A tryptophan sits in a loop at this binding site, a broad aromatic surface with a second tryptophan close by on a strand. Around the pair lie greasy side chains, a flexible stretch near the start of the chain, and a generous scattering of lysines and arginines. A binder here has to satisfy both the oily patch and the positive charge.

The target is a DUF1801 domain-containing protein from the Bacteroidota/Chlorobiota group, and the binder is a nanobody. Every structure and every outcome below is computed, not measured in a laboratory.

Target sequence: MPLSKRMPAAARQLESKRTGTFDDLLRQRPPELQEIALRLRALVWAAFPKSQETIWPTGWRMALYKEHAETCGIQVNNGYCNLYFMRGAELPDPDGLLVGTGKKIRHVKVRSIEELEQLSPLLKKLLRQAKKLAKGKEG

Starting nanobody sequence: EVQLVESGGGLVQPGGSLRLSCAASGGISGLDVIGWFRQAPGKEREFVAAIQFFFEKTAYADSVKGRFTISADNSKNTAYLQMNSLKPEDTAVYYCAKLENGEFTDWGQGTLVTVSS

Folding the sequences together gives this model.
Amino acid sequence: MPLSKRMPAAARQLESKRTGTFDDLLRQRPPELQEIALRLRALVWAAFPKSQETIWPTGWRMALYKEHAETCGIQVNNGYCNLYFMRGAELPDPDGLLVGTGKKIRHVKVRSIEELEQLSPLLKKLLRQAKKLAKGKEG
Amino acid sequence: EVQLVESGGGLVQPGGSLRLSCAASGGISGLDVIGWFRQAPGKEREFVAAIQFFFEKTAYADSVKGRFTISADNSKNTAYLQMNSLKPEDTAVYYCAKLENGEFTDWGQGTLVTVSS
């Protein structure tokens, strides 16, 4: 007997489809947002080349990257992409790029290729610091 | 595929508290959902609470709202169920499971909670 009808109604709002590819995040997005997402992905891969990528193409519209623990994520929204840092509250942020009100998670919002080009050196620094946090946790 | 291991069950007096843990190994992402269920003798397994790790969105069964709190530590791949104001009717084996494609799977072996004077 299938267990799908046993999904509690209270938990239904938490469901998200996990299966997909990075291309599914880009589907039906303007070319500029696709380029931003792809460039952010390249920056993440440069810092975390061995990370496992998990794609959530609907609902959250995110790619998450895990190297030992989850480190960062890319969310493709309407009109912008977010680069999320799972331990963002612990990162040095002298330029004030990180936003968010949660205890741990922060993000940087990118709205155009021009903005991405200006931010790219700073994003590389943030990603290197995120890598150091991940390594220090494992010792 | 993930392995889930429950712990923290035991014997407690009515009105007491217990904290259950659900530790996950491998295969779990921050957007995954872990749920707690319980099964009392002679009854069907029933939903208790669920949490999505990344944004910490939660859901609760009406029978436990206000008494139980679910939480998560994404860095340890562990979900917690804090159970306060325990009643004899909370006596059950508690299980955790992972939500995947509309269905809870990867059930742990369970941890027994007994609420008795």

Numbering runs sequentially along each chain as shown. In the starting model, the nanobody's Leu31 and Phe55 both pack on the target's Trp60, the loop tryptophan, while its Asp32 forms a salt bridge with the target's Arg18. Each variant changes the best design so far, called the reference.

### Variant 1: Glu56 to Arg

Q: Is the predicted binding of the nanobody to the target lower or higher after Glu56 to Arg, in CDR2?

A: Lower, and the reference stays as it is. Glu56 has no steady contact with the target, so the contacts don't explain the result, and the model of Arg56 is too uncertain to read. One possible reason is charge: the substitution swaps a negative side chain for a positive one facing a target rich in lysine and arginine.

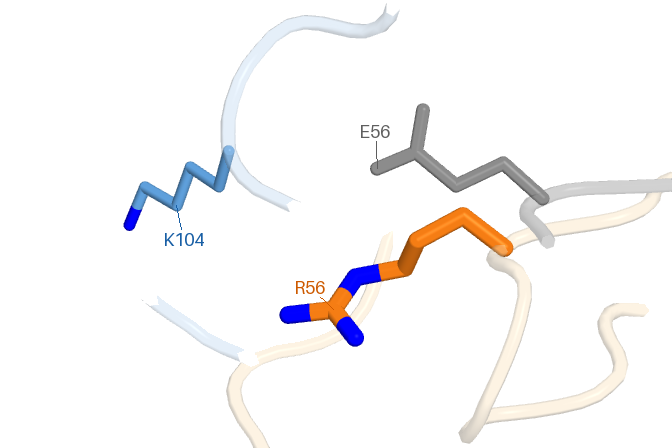
Close-up of Glu56 to Arg, with the old side chain in gray, the new one in orange and the target's Lys104 in blue. In every panel, a dashed line is a polar contact in that particular model; the description keeps to bonds found in a majority of the models.

### Variant 2: Ile28 to Tyr

Q: What does Ile28 to Tyr, in CDR1, do to predicted binding?

A: It weakens it, so Ile28 stays. In the reference, the backbone of Ile28 hydrogen-bonds to the target's Lys66. That bond doesn't depend directly on the side chain, so its loss can't simply be assumed. Tyr is larger and more polar than Ile, and may fit less well here, but the variant has no reliable modelled placement to confirm it.

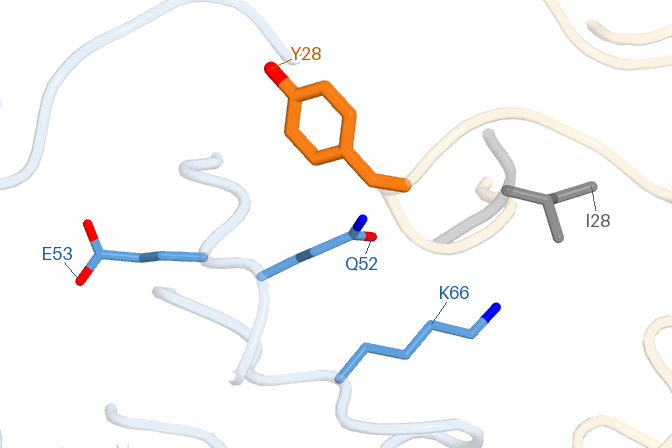
Close-up of Ile28 to Tyr, with the variant laid onto the earlier design's pose and the target's Lys66 drawn.

### Variant 3: Ser29 to Ala with Phe55 to Tyr

Q: Hypothetically, would Ser29 to Ala in CDR1 together with Phe55 to Tyr in CDR2 make this nanobody worse at binding the target or better?

A: Worse, by prediction, and neither substitution is kept. Ser29 packs on the target's Thr54 and Trp56 and hydrogen-bonds to its Glu70; Ala's side chain cannot make that bond. Phe55 packs on Trp60 and Met62, where Tyr adds a polar hydroxyl. The two changes arrive together and the new contacts are unclear, so neither can be singled out.

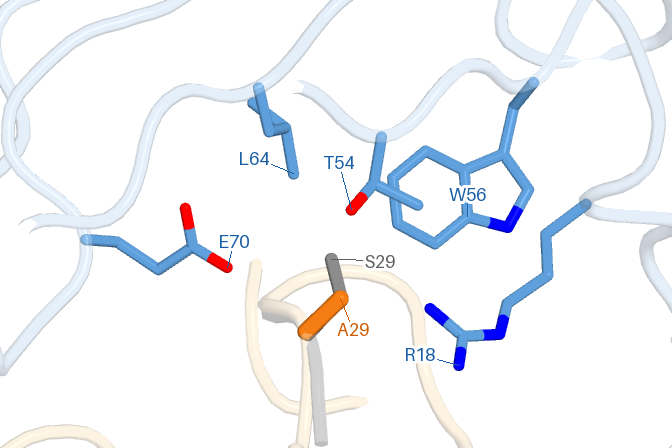
Close-up of Ser29 to Ala, with the target's Arg18, Thr54, Trp56, Leu64 and Glu70 drawn.

### Variant 4: Leu99 to Tyr

Q: What does Leu99 to Tyr, in CDR3, do to the predicted strength of the complex?

A: It strengthens it, and Tyr99 joins the reference. Leu99 packs on the target's Met7 and Glu15. Tyr99 keeps both contacts and adds a hydrogen bond to Glu15, which Leu cannot make; that extra polar contact probably helps. The whole pose also shifts. Phe104 gains a backbone-to-backbone hydrogen bond with Lys5, while Ile28 loses its bond to Lys66, so Tyr99 may not account for everything.

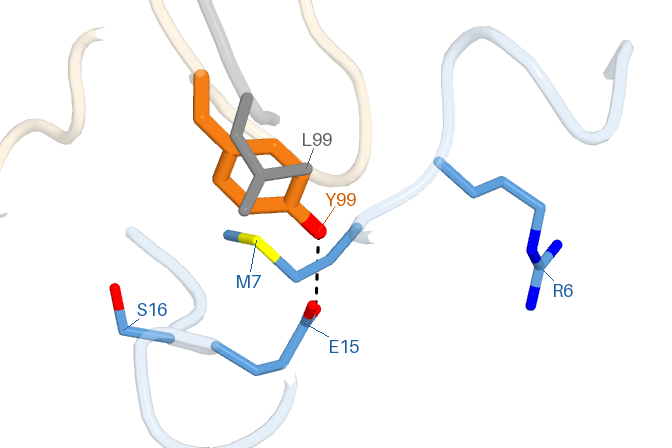
Close-up of Leu99 to Tyr, with the target's Arg6, Met7, Glu15 and Ser16 drawn.

### Variant 5: Ser29 to Val

Q: Is the predicted binding of the nanobody to the target lower or higher after Ser29 to Val, in CDR1?

A: Neither; it is essentially the same, and Ser29 stays in the reference. Ser29 packs on the target's Trp56 and hydrogen-bonds to Glu70. Val29 gives up the bond but packs on Arg18, Thr54 and Trp56. The likeliest reading is a trade, with added nonpolar packing making up for the lost polar contact.

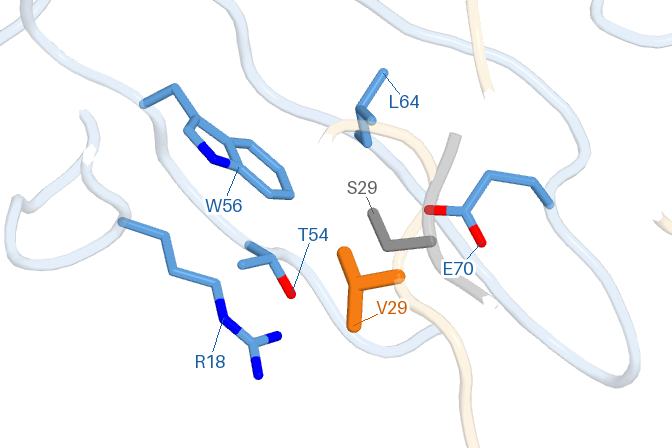
Close-up of Ser29 to Val, with the target's Arg18, Thr54, Trp56, Leu64 and Glu70 drawn.

### Variant 6: Val33 to Phe

Q: What does Val33 to Phe, in CDR1, do to predicted binding?

A: It weakens it, and Val33 remains. This small side chain packs on the target's Met7 and Leu14. Phe is just as greasy but much bulkier, so size is the likelier problem: there may be no room for the ring. The variant's own contacts can't be read with confidence, which leaves that as an inference.

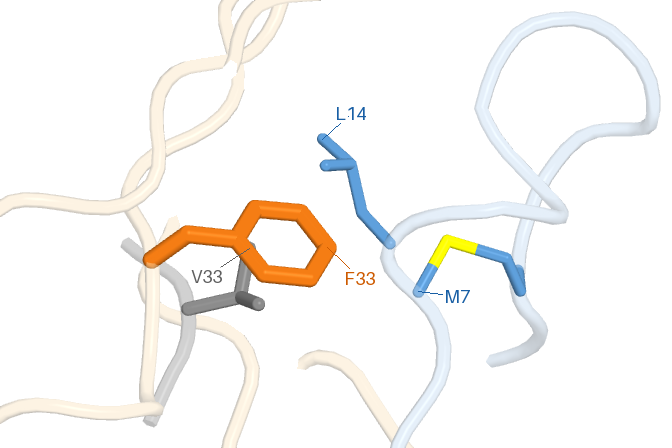
Close-up of Val33 to Phe, with the target's Met7 and Leu14 drawn.

### Variant 7: Gly30 to Gln

Q: Hypothetically, would Gly30 to Gln, in CDR1, make this nanobody worse at binding the target or better?

A: Better, and by a large predicted margin, so Gln30 is carried forward. The backbone hydrogen bond from position 30 to the target's Glu70 is present before and after. The visible gains are at neighbors: Leu31's backbone bonds to Trp60, Arg45's backbone bonds to Lys5, and Phe37 packs on Lys5, while Glu103 loses its contact with Lys5. These changes don't fully explain so large an effect.

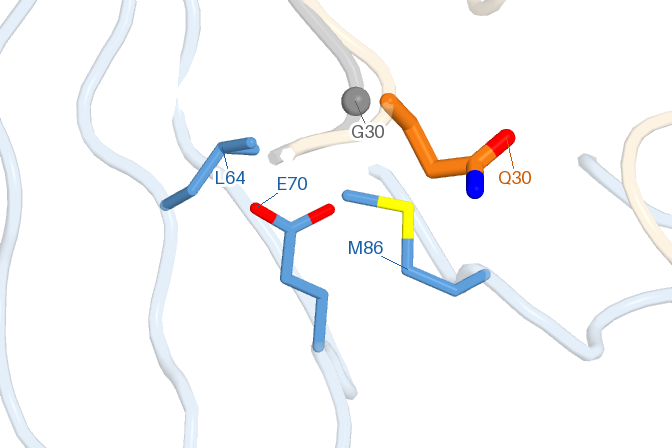
Close-up of Gly30 to Gln, with the target's Leu64, Glu70 and Met86 drawn.

### Variant 8: Tyr99 to Leu

Q: What does Tyr99 to Leu, in CDR3, do to the predicted strength of the complex?

A: It weakens it greatly, and Tyr99 stays. Restoring the original residue in the new reference leaves Leu99 packing on the target's Met7 alone, without the packing or hydrogen bond to Glu15. Nearby, Asn101 loses its hydrogen bond to the backbone of Arg18. The likely reason is that Leu offers no polar group to engage Glu15, in keeping with the earlier exchange at this position.

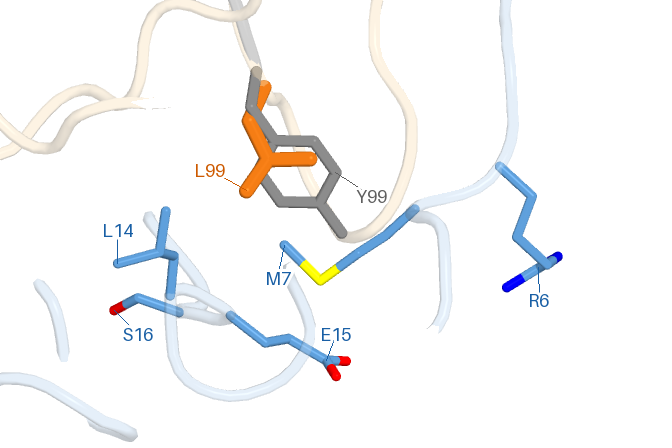
Close-up of Tyr99 to Leu, with the target's Arg6, Met7, Leu14, Glu15 and Ser16 drawn.

### Variant 9: Leu31 to Ile with Phe54 to Ile

Q: Is the predicted binding of the nanobody to the target lower or higher after Leu31 to Ile in CDR1 together with Phe54 to Ile in CDR2?

A: Much lower, and both substitutions are dropped. Leu31 packs on the target's Trp56, Trp60, Met62 and Leu64; Ile31 holds no steady contact. Phe54 packs on Met62, Tyr84, Met86 and Ile105, while Ile54 touches Trp56 and Leu64 instead. Ile is still greasy, so the probable fault is shape and reach. The pair can't be separated here.

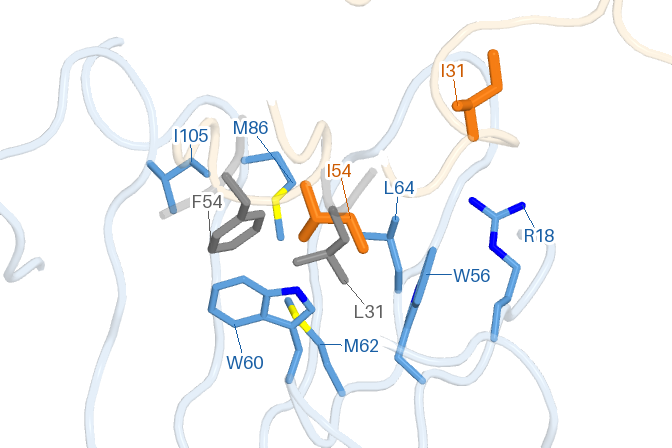
Close-up of Phe54 to Ile and Leu31 to Ile, with target residues including Trp56, Trp60, Met62, Leu64, Met86 and Ile105 drawn.

### Variant 10: Phe104 to Gln

Q: What does Phe104 to Gln, in CDR3, do to predicted binding?

A: It weakens it greatly, so Phe104 stays. The Phe packs on the target's Lys5, Arg6 and Met7, and its backbone pairs with that of Lys5. Gln is polar and has no ring, so it probably gives up much of the nonpolar packing. The modelled variant is too unsettled to show which contacts survive.

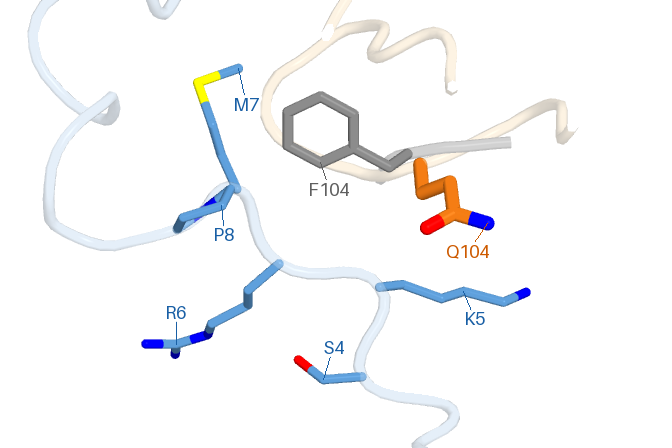
Close-up of Phe104 to Gln, with the target's Ser4, Lys5, Arg6, Met7 and Pro8 drawn.

### Variant 11: Phe54 to Tyr

Q: Hypothetically, would Phe54 to Tyr, in CDR2, make this nanobody worse at binding the target or better?

A: Far worse, by prediction, and Phe54 is retained. It packs among the target's Met62, Tyr84, Met86 and Ile105, a mostly greasy group. Tyr keeps the ring but adds a polar hydroxyl, which is probably unwelcome there. No dependable contacts are available for Tyr54 itself.

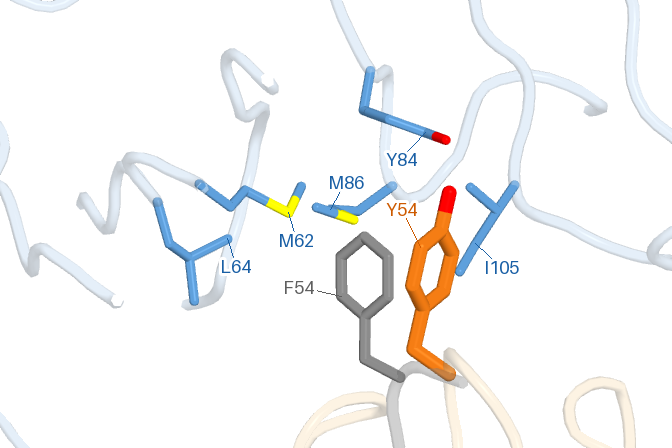
Close-up of Phe54 to Tyr, with the target's Met62, Leu64, Tyr84, Met86 and Ile105 drawn.

### Variant 12: Phe54 to Met with Glu100 to Asp

Q: What do Phe54 to Met in CDR2 and Glu100 to Asp in CDR3 do, together, to the predicted strength of the complex?

A: They strengthen it, and both enter the reference. Met54 packs on the same four target residues as Phe54: Met62, Tyr84, Met86 and Ile105. Position 100 keeps its negative charge and only a marginal contact with Arg18. Met's nonpolar, flexible side chain evidently suits the greasy pocket in the model, but the contacts don't show where the gain comes from, or which substitution supplies it.

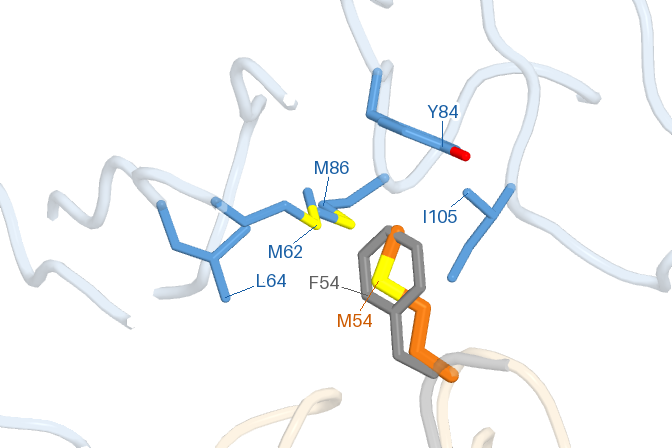
Close-up of Phe54 to Met, with the target's Met62, Leu64, Tyr84, Met86 and Ile105 drawn.

### Variant 13: Leu31 to Met

Q: Is the predicted binding of the nanobody to the target lower or higher after Leu31 to Met, in CDR1?

A: Higher, and Met31 is carried forward. Met31 still packs on the target's Trp56, Trp60 and Met62, but loses Leu31's contact with Leu64 and its backbone hydrogen bond to Trp60. Meanwhile Gln30 now packs on Met86 and Ile105, and Phe37 on Pro8. Those neighboring gains may outweigh the local losses, though the contacts don't settle it.

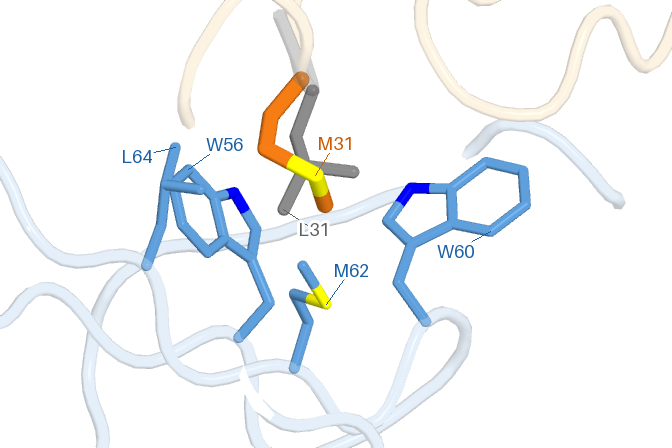
Close-up of Leu31 to Met, with the target's Trp56, Trp60, Met62 and Leu64 drawn.

### Variant 14: Tyr99 to Ser

Q: What does Tyr99 to Ser, in CDR3, do to predicted binding?

A: It weakens it, and Tyr99 stays. In the current reference, Tyr99 packs on the target's Met7 and Glu15, and its side chain hydrogen-bonds to the backbone of Ser16. Ser99 has only a faint contact with Met7. It retains a hydroxyl but is far smaller, so lost size and packing are the likely cause.

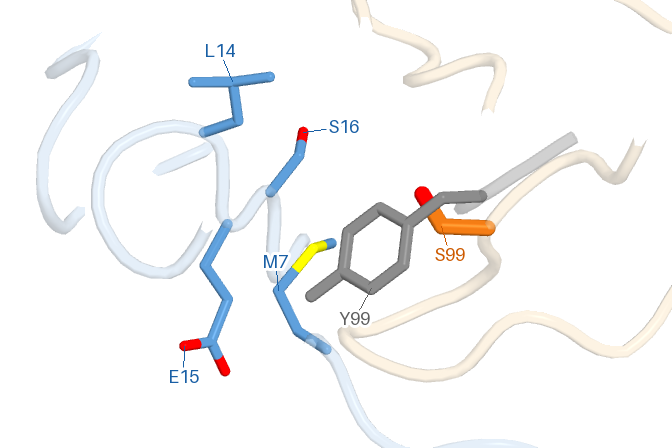
Close-up of Tyr99 to Ser, with the target's Met7, Leu14, Glu15 and Ser16 drawn.

### Variant 15: Tyr99 to Asn

Q: Hypothetically, would Tyr99 to Asn, in CDR3, make this nanobody worse at binding the target or better?

A: Worse, by prediction, so Tyr99 remains. Asn99 packs on the target's Met7 but loses Glu15 and the hydrogen bond to the backbone of Ser16. Gly102 also loses its backbone pairing with Ser16. Asn is polar but lacks the aromatic ring, and polarity alone doesn't seem to replace Tyr.

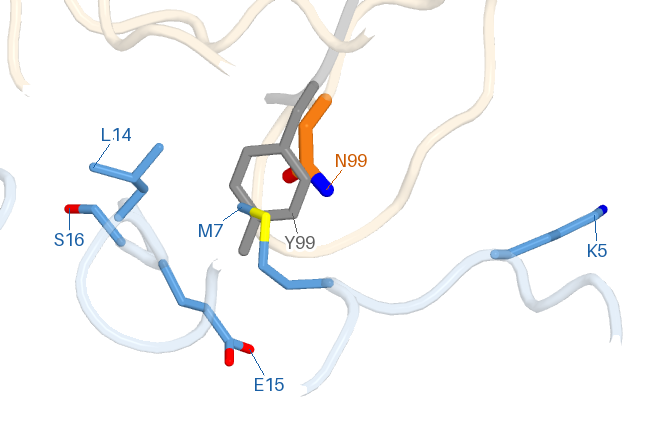
Close-up of Tyr99 to Asn, with the target's Lys5, Met7, Leu14, Glu15 and Ser16 drawn.

### Variant 16: Thr58 to Gly

Q: What does Thr58 to Gly, in CDR2, do to the predicted strength of the complex?

A: It weakens it, and Thr58 stays. The backbone of Thr58 hydrogen-bonds to the target's Gln13; Gly58 only grazes that residue. Gly has a backbone too, but it is more flexible, which may make the bond harder to hold. Gln30 also loses its packing on Ile105, and Phe37 its packing on Pro8.

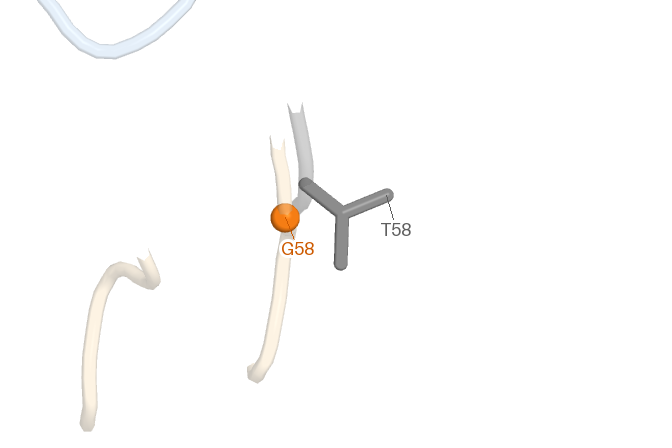
Close-up of Thr58 to Gly, with no target residue close enough to be drawn.

### The design that comes out ahead

The overall best is the reference from variant 13, which carries Gln30, Met31, Met54, Tyr99 and Asp100. It is predicted to bind far better than the starting nanobody.

Final nanobody sequence: EVQLVESGGGLVQPGGSLRLSCAASGGISQMDVIGWFRQAPGKEREFVAAIQFMFEKTAYADSVKGRFTISADNSKNTAYLQMNSLKPEDTAVYYCAKYDNGEFTDWGQGTLVTVSS

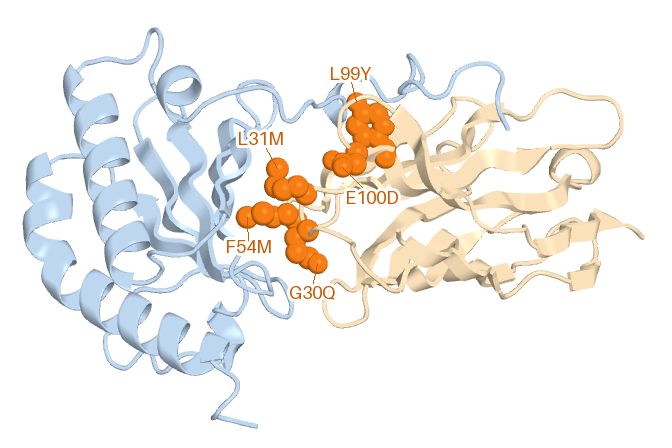
The whole final complex, with the target in pale blue, the nanobody in pale orange and the side chains that differ from the start as orange spheres.

### What this target wants from a binder

The predictions favor a flexible, greasy side chain at position 31, against the target's Trp56, Trp60 and Met62, and another at position 54, against Met62, Tyr84, Met86 and Ile105. Met is in the best design at both, though its gain at 54 arrives alongside Asp100. Tyr at 54 is predicted to be costly, as is Ile at 31 and 54 together.

Position 99 has the most consistent lesson: Tyr, with both a ring and a polar group, is favored over Leu, Ser and Asn beside Met7, Glu15 and Ser16. Position 104 favors Phe over Gln, and position 33 favors compact Val over Phe. Gln is strongly favored over Gly at 30, while Thr is favored over Gly at 58. Position 29 tolerates Ser or Val.

Charge deserves attention too. In the final model, Asp100 forms a salt bridge with Arg18, and Asp73 forms one with Lys103. Acidic residues therefore look sensible near the target's basic patches, and the predicted loss with Arg at 56 hints that added positive charge is best avoided, though that rests on a single variant.